# Substitutions in a minibinder against a DUF5666 domain-containing protein

The target is a DUF5666 domain-containing protein from Verrucomicrobiota.

Target sequence: MFRRWCAAVALLGLTLASLPAEPAPLAQYDQVEIAPTKTSIYIGRVAMTLPPFVRQNGTYTSTYSAHVFPYFFLNEQGRLSIDVSDSQLRALERGERIEFHGLAHNTHGEERRVEGTATPADADSGKIKVRVFVSKRIQLIFNTTYRFRRASES

Starting binder: LDFVFDADDDGNGAGSRAAAIEVFADMIEVLLKRYGKNGEDYEKVRSQMYQMLYFLIKFLEEEEEEHQ

Computed backbone of the complex, before any changes:
């Protein structure tokens, strides 16, 4: 007379066995590579280069170098932090476009707001459009690509 | 009024002139903030400002030629 309880135990056991033991696939990569990029400011150019981002607690962090050609006294370096949640990484894995936010802090003590979108092209790479707020009235748009990678890859 | 610089945007027209002038003005402020506190830095800042002005003039001349 206990056959109904065996079914309940099986369902509970299946539930425990089905608990995720793995993080989201994109979260298993420890780095994100951003291709070098540039934009025109009409009277010059801004070129951006960054080493691969490293993720910790939903935040990707790297340094950056901004070269303002031909006005080399305007060159800028700093740190950039971009917030991407696990749910946003899962959205990227499903081929969905995401919006992200971040902050840059340069070596001159200035803070710059960063906003953007990532559009998947395949499982581990795609396009990004990044908006950088350089002043109250001026925004720079950088169009580039992202690629998730492991630190041992190159 | 916000000025957005996007390499994928075809920025020809009256908006491009206003945007070029605005970025010029902003870059002047940045140079003064970072370097305008002593005589040696003043000369470097002044030289950079003239270079920026030269390229602004060239941009405005080229845009005028494209619209004739």
């Amino acid at each position: 007379m206990f056959r109904r309880w065996c079914a309940a135990v099986a369902l509970l056991g299946l539930t425990l066995a089905s608990l995720p033991a793995e993080p989201a696939p994109l979260a298993q990569y420890d780095q994100v590579e951003i291709a070098p990029t540039k934009t025109s400011i009409y009277i010059g150019r801004v070129a951006m280069t960054l080493p691969p981002f490293v993720r910790q607690n939903g935040t990707y962090t790297s340094t950056y170098s901004a070269h303002v050609f031909p006005y080399f006294f305007l060159n800028e370096q700093g740190r950039l932090s971009i917030d991407v949640s696990d749910s946003q990484l899962r959205a990227l894995e499903r081929g969905e476009r995401i919006e992200f936010h971040g902050l840059a802090h340069n070596t001159h003590g200035e803070e710059r707001r960063v906003e953007g979108t990532a559009t998947p092209a395949d499982a581990d790479s795609g396009k990004i459009k990044v908006r950088v707020f350089v002043s109250k009235r001026i925004q720079l748009i950088f169009n580039t690509t992202y690629r998730f990678r492991r630190a041992s890859e190159s | 009024l916000d000025f957005v610089f996007d390499a994928d945007d075809d920025g020809n027209g009256a908006g491009s002139r206003a945007a070029a002038i605005e970025v010029f003005a902003d870059m002047i402020e940045v140079l003064l903030k970072r370097y305008g506190k002593n005589g040696e830095d003043y000369e470097k800042v002044r030289s950079q400002m003239y270079q920026m002005l030269y390229f602004l003039i060239k941009f405005l001349e080229e845009e005028e030629e494209e619209h004739q």

All structures and outcomes here are computed predictions, untested by experiment.

## Asp8 to Leu, Ala19 to Gln, Lys33 to Glu

With these substitutions, the design is predicted to underperform the current lead, the starting binder. In the first helix, Gln19 adds a hydrogen bond to target Tyr42, but Glu33 replaces a salt bridge to target Glu110 with likely repulsion. Loop residue 8 trades its hydrogen bond to target Asn143 for packing against Tyr42, and the pose shifts.

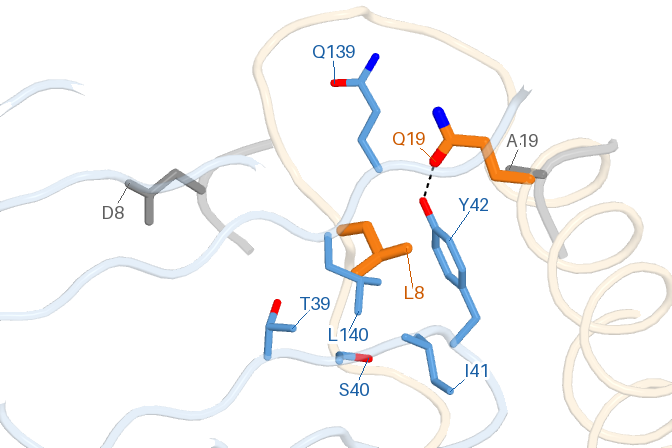
Asp8 to Leu and Ala19 to Gln near target Tyr42, with the old binder overlaid on the new pose (old side chains gray, new orange, target residues blue). These views use one predicted model apiece and draw its polar contacts as dashes; the description keeps to bonds found in a majority of the models.

## Leu1 to Met, Ala20 to Leu, Gln51 to His

Against the current lead, this design is predicted to be a far poorer binder. Leu1 originally bonds to target Arg137 through its backbone, Ala20 rests against target Tyr42, and Gln51 grazes target Pro70 and Tyr71. No reliable placement emerges, so the cause is unresolved.

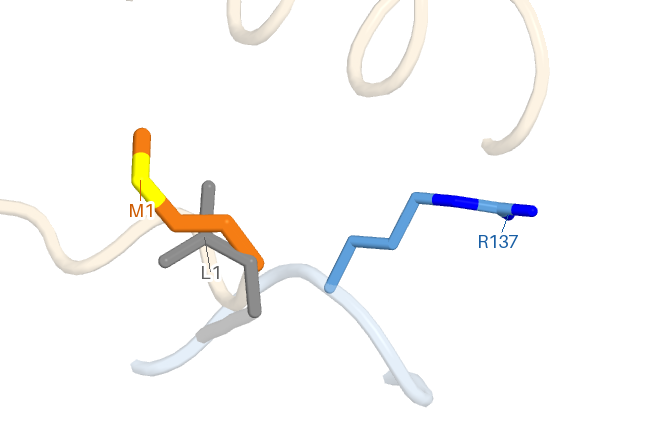
Leu1 to Met beside target Arg137.

## Leu1 to Ile, Phe24 to Glu, Leu56 to Gln

For predicted binding, this combination is very harmful. Phe24 and Leu56, on separate helices, both cover target Ile43, whereas Glu24 loses contact and Gln56 only brushes it. Polar side chains probably suit this hydrophobic spot poorly, although Ile1 also loses the backbone bond to target Arg137.

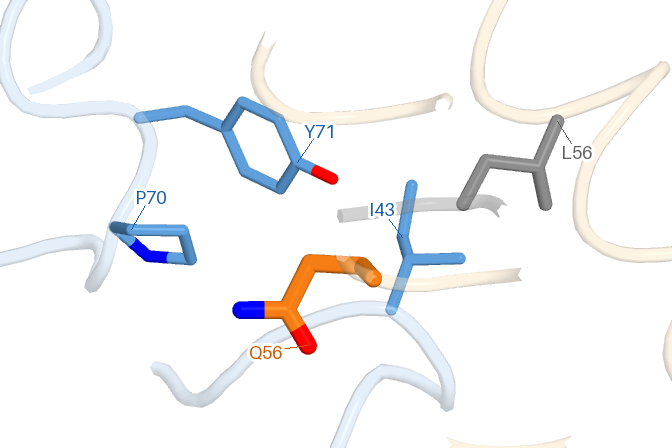
Leu56 to Gln near target Ile43, Pro70 and Tyr71, with the old binder overlaid on the new pose.

## Asp2 to Tyr, Leu31 to Trp

With both in place, the design falls far below the current lead in predicted binding. Asp2 originally hydrogen-bonds to target Gln139, and Leu31 sits against target Phe73 and Leu74. The larger aromatic rings may not fit, but the modelled complex is too uncertain to tell.

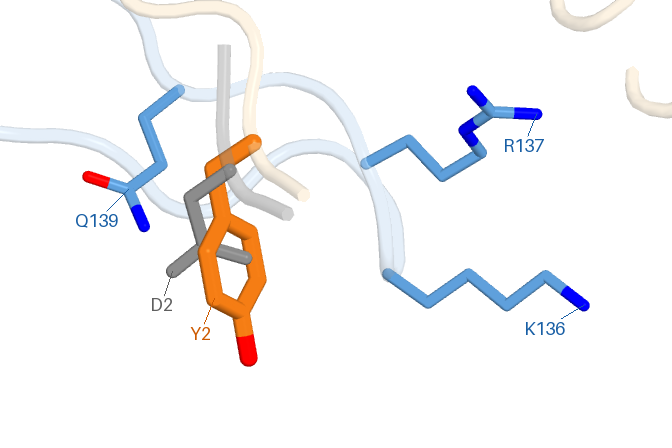
Asp2 to Tyr near target Arg137 and Gln139.

## Arg34 to Lys, Met52 to Ala, Phe59 to Lys

Relative to the current lead, this design is expected to bind much more weakly. Arg34 forms salt bridges with target Glu76 and Glu110, while second-helix Met52 and Phe59 contact target Tyr71 and Tyr42, respectively. Shortening one hydrophobic side chain and charging another could undermine packing, but no dependable pose shows this.

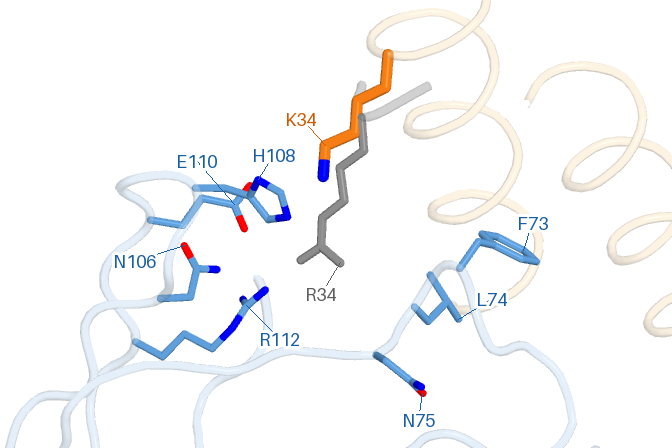
Arg34 to Lys near target His108, Glu110 and Arg112.

## Phe5 to Met, Asp8 to Arg

For modelled binding, this pair is harmful. Phe5, in the binder's strand, packs against target Ile41, Tyr42, Ile138 and Leu140 and forms backbone bonds with target Gln139 and Ile141. Met5 keeps only Tyr42 and Ile138, suggesting that a flexible chain anchors the strand less well than a ring. Arg8 also loses target Asn143.

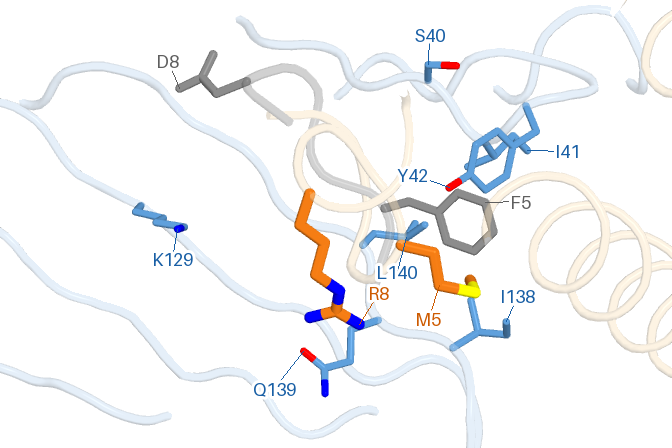
Phe5 to Met and Asp8 to Arg, with target Tyr42, Ile138 and Leu140.

## Ala7 to Asp, Ser16 to Asp, Lys37 to Arg

With these substitutions, the design is predicted to outperform the current lead, and it takes that role. Loop residue 7 previously touched only target Thr39, and its new carboxylate adds a salt bridge to target Lys38 and a hydrogen bond to the target Ser40 backbone. Asp16 adds a hydrogen bond to target Tyr42, while position 37 stays off the interface. Either aspartate could explain the gain.

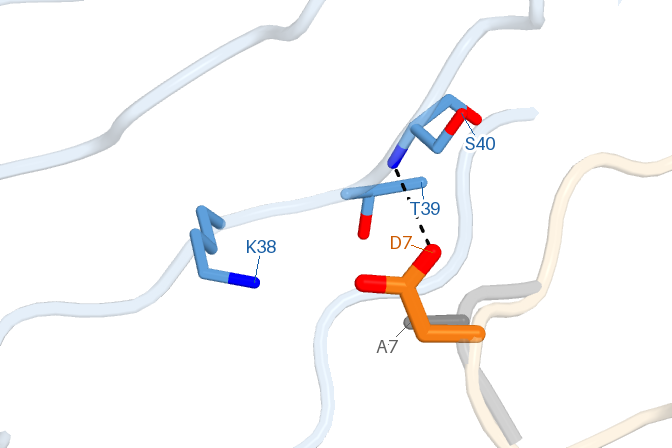
Ala7 to Asp beside target Lys38, Thr39 and Ser40.

## Phe3 to Tyr, Leu31 to Val, Arg34 to Met

Against the current lead, this design is predicted to be a much poorer binder. Tyr3 preserves strand pairing and adds a hydrogen bond to target Arg137. However, the shorter Val31 no longer reaches target Phe73, and neutral Met34 touches target Glu110 without a salt bridge. These losses plausibly outweigh the added bond.

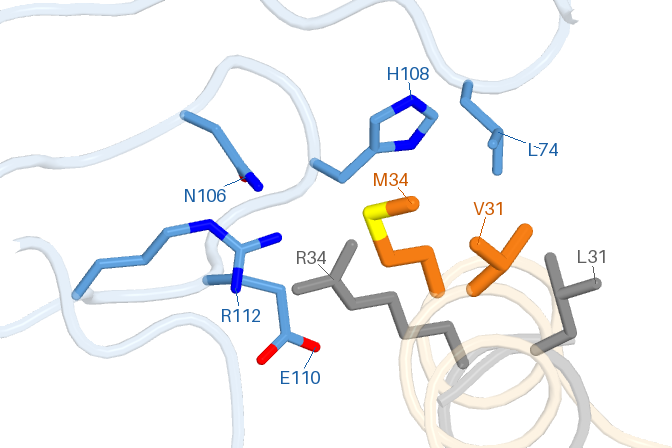
Arg34 to Met and Leu31 to Val near target Glu110 and Leu74, with the old binder overlaid on the new pose.

## Val23 to Ile, Arg34 to Glu

For predicted binding, these substitutions are strongly detrimental. Ile23 retains valine's contacts with target Ile41, Ile43 and Ile138. Glu34 loses target His108 and Glu110, and neighboring binder residues lose contacts with target Phe73 and Leu74. Charge reversal beside an acidic patch is the likelier cause.

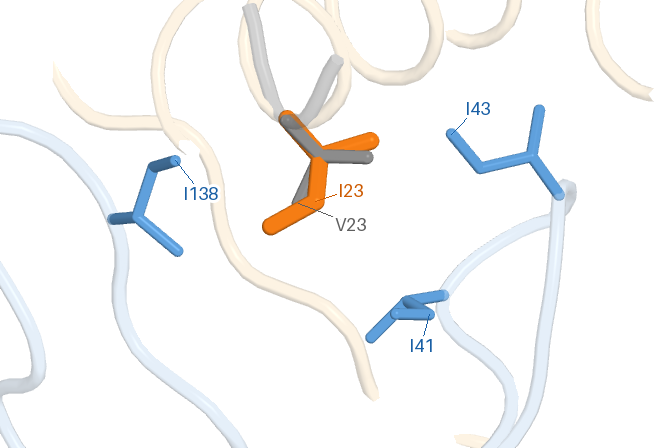
Val23 to Ile among target Ile41, Ile43 and Ile138.

## Asp2 to Thr, Asp16 to Lys

With this pair in place, the design surpasses the current lead in predicted binding and replaces it. Thr2 still touches target Arg137 but gives up the hydrogen bond to target Gln139. Lys16 packs against target Tyr42 without aspartate's hydrogen bond, while binder Asn12 gains one to that tyrosine. Binder Met27 also reaches target Ile43. These exchanges do not clearly explain the improvement.

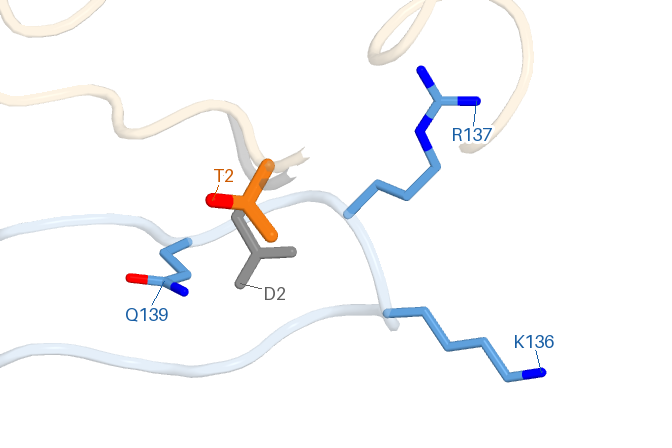
Asp2 to Thr near target Arg137 and Gln139.

## Phe5 to Tyr, Ala25 to Glu

Compared with the current lead, this design is expected to bind far more weakly. Tyr5 introduces a hydroxyl into the hydrophobic site around target Ile41 and Leu140, while Glu25 adds charge at a helix position without steady target contact. The binder cannot be placed reliably, leaving either substitution suspect.

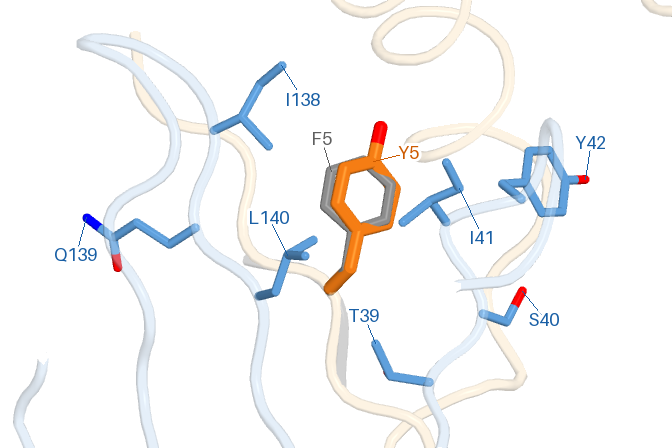
Phe5 to Tyr near target Ile41, Ile138 and Leu140.

## Gly15 to Glu, Met52 to Val

For modelled binding, this combination is unfavorable. Loop position 15 stays off the interface, and Val52 keeps methionine's contact with target Tyr71 while adding target Phe73. Elsewhere, binder Asn12, Met27 and Leu31 lose contacts. Replacing a flexible glycine or putting a beta-branched residue in a helix may disturb the binder's shape.

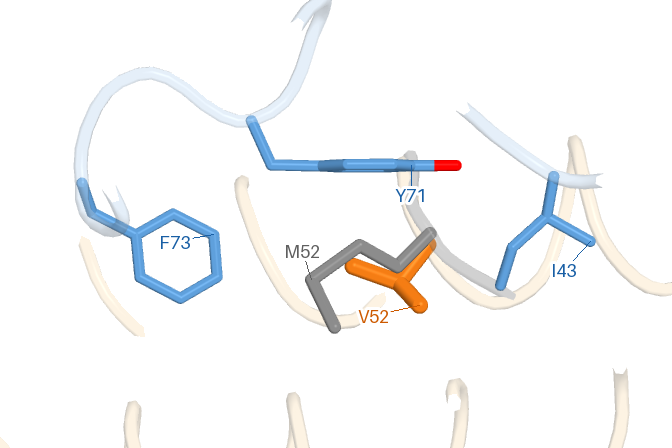
Met52 to Val near target Tyr71 and Phe73.

## Arg34 to Leu, Phe55 to Leu

With both substitutions, the design is predicted to underperform the current lead by a wide margin. Leu34 cannot form arginine's salt bridges to target Glu76 and Glu110 and only skims target Phe73. In the second helix, the smaller Leu55 keeps target Tyr71 but loses target Pro70. Both losses may contribute.

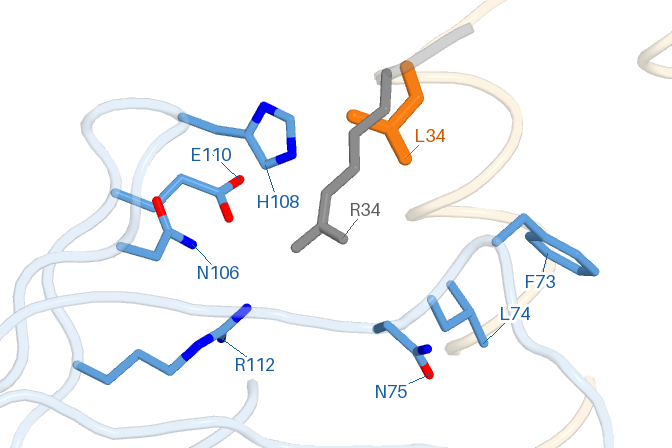
Arg34 to Leu near target Phe73, His108 and Glu110.

## Phe5 to Ile, Tyr35 to Ile

Against the current lead, this design is predicted to be a far weaker binder. It removes both the ring anchoring the binder's strand and the tyrosine that packs against target Phe73 and hydrogen-bonds to its backbone. Isoleucine offers neither a flat face nor a hydroxyl, but without a credible pose this explanation is tentative.

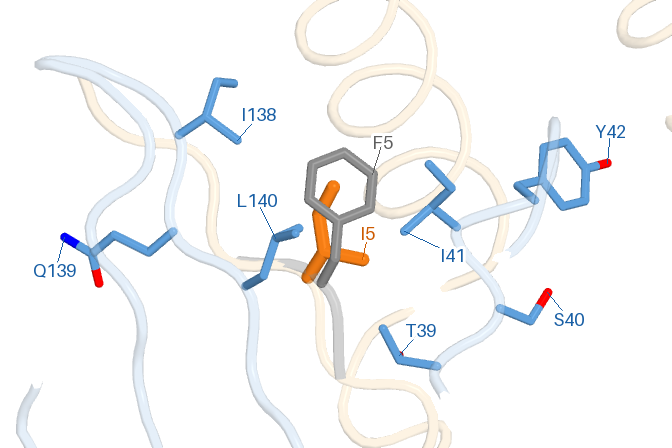
Phe5 to Ile near target Ile41, Tyr42 and Leu140.

## Phe5 to Tyr, Asp8 to Asn, Leu31 to Ile

For predicted binding, these substitutions are harmful. Tyr5 here preserves phenylalanine's packing and backbone bonds, so the site can apparently accommodate it, though burying a hydroxyl may carry a cost. Asn8 touches target Asn143 without aspartate's hydrogen bond, and Ile31, like valine earlier, keeps target Leu74 but loses target Phe73.

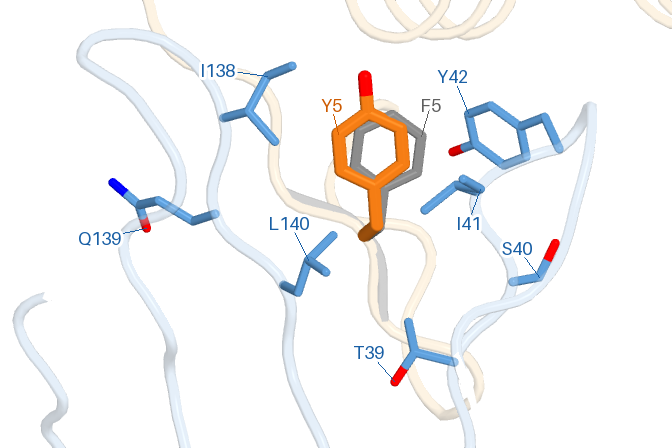
Phe5 to Tyr among target Ile41, Tyr42, Ile138 and Leu140.

## Met27 to Ala, Val30 to Leu, Phe55 to Tyr

With these in place, the design trails the current lead in modelled binding. Met27 spans target Ile43, Tyr71 and Leu74, whereas Ala27 hardly reaches the surface. Leu30 retains target Leu74, and Tyr55 adds Ile43 to its contacts with target Pro70 and Tyr71. The gap left at position 27 is a plausible cause.

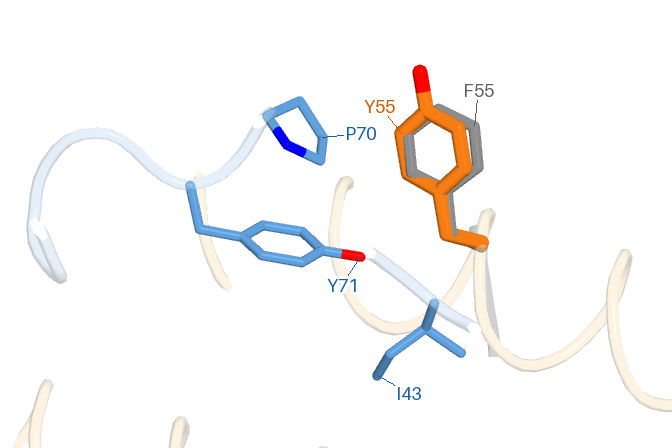
Phe55 to Tyr near target Ile43, Pro70 and Tyr71.

## Val4 to Leu, Lys16 to Leu, Asp41 to Lys

Relative to the current lead, this design is expected to be a much poorer binder. Leu4, which generally suits strands less than valine, keeps target Gln139 but loses target Ile141. Leu16 still meets target Tyr42. Binder loop residue 41 loses target Phe73, as do binder Lys44 and Val45, suggesting that the charge reversal may unsettle the start of the second helix.

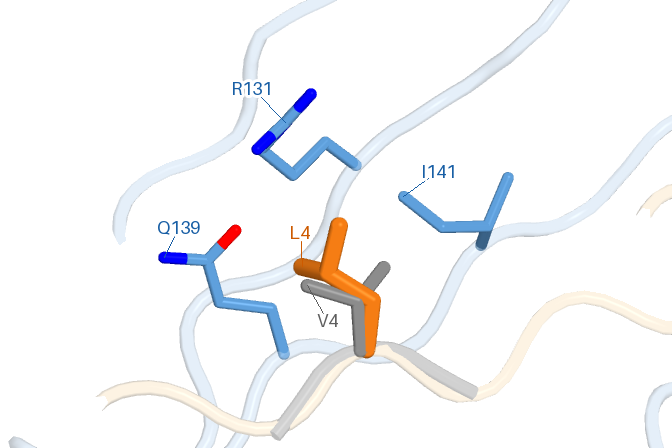
Val4 to Leu near target Gln139 and Ile141.

## The best design and what the target favors

The best design carries Asp2 to Thr, Ala7 to Asp, Ser16 to Lys (by way of Asp) and Lys37 to Arg. Its modelled interface is confident, and it is predicted to bind far better than the starting binder.

Final binder: LTFVFDDDDDGNGAGKRAAAIEVFADMIEVLLKRYGRNGEDYEKVRSQMYQMLYFLIKFLEEEEEEHQ

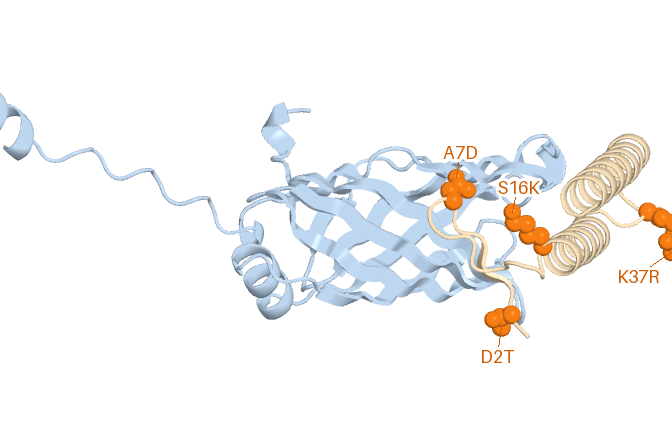
The final complex, with the target pale blue, the binder pale orange and side chains differing from the start as orange spheres.

Because substitutions came in groups, individual preferences remain inferences. The predictions favor a short binder strand paired with target Arg137, Gln139 and Ile141, with valine at position 4 and phenylalanine at 5. They favor aspartates at binder positions 6 to 8, facing target Lys129, Lys38 and Asn143.

On the helices, they favor hydrophobic cover of target Ile43, Pro70, Tyr71, Phe73 and Leu74, supplied by binder Phe24, Met27, Leu31, Tyr35, Met52, Phe55 and Leu56. Target Tyr42 accepts varied partners at binder position 16. Arginine is preferred at position 34, facing target Glu76 and Glu110, since every design replacing it, even with lysine, fares far worse.

The predictions argue against acidic residues at binder positions 33 and 34, polar residues over target Ile43, and smaller or beta-branched replacements for the binder's main packing residues.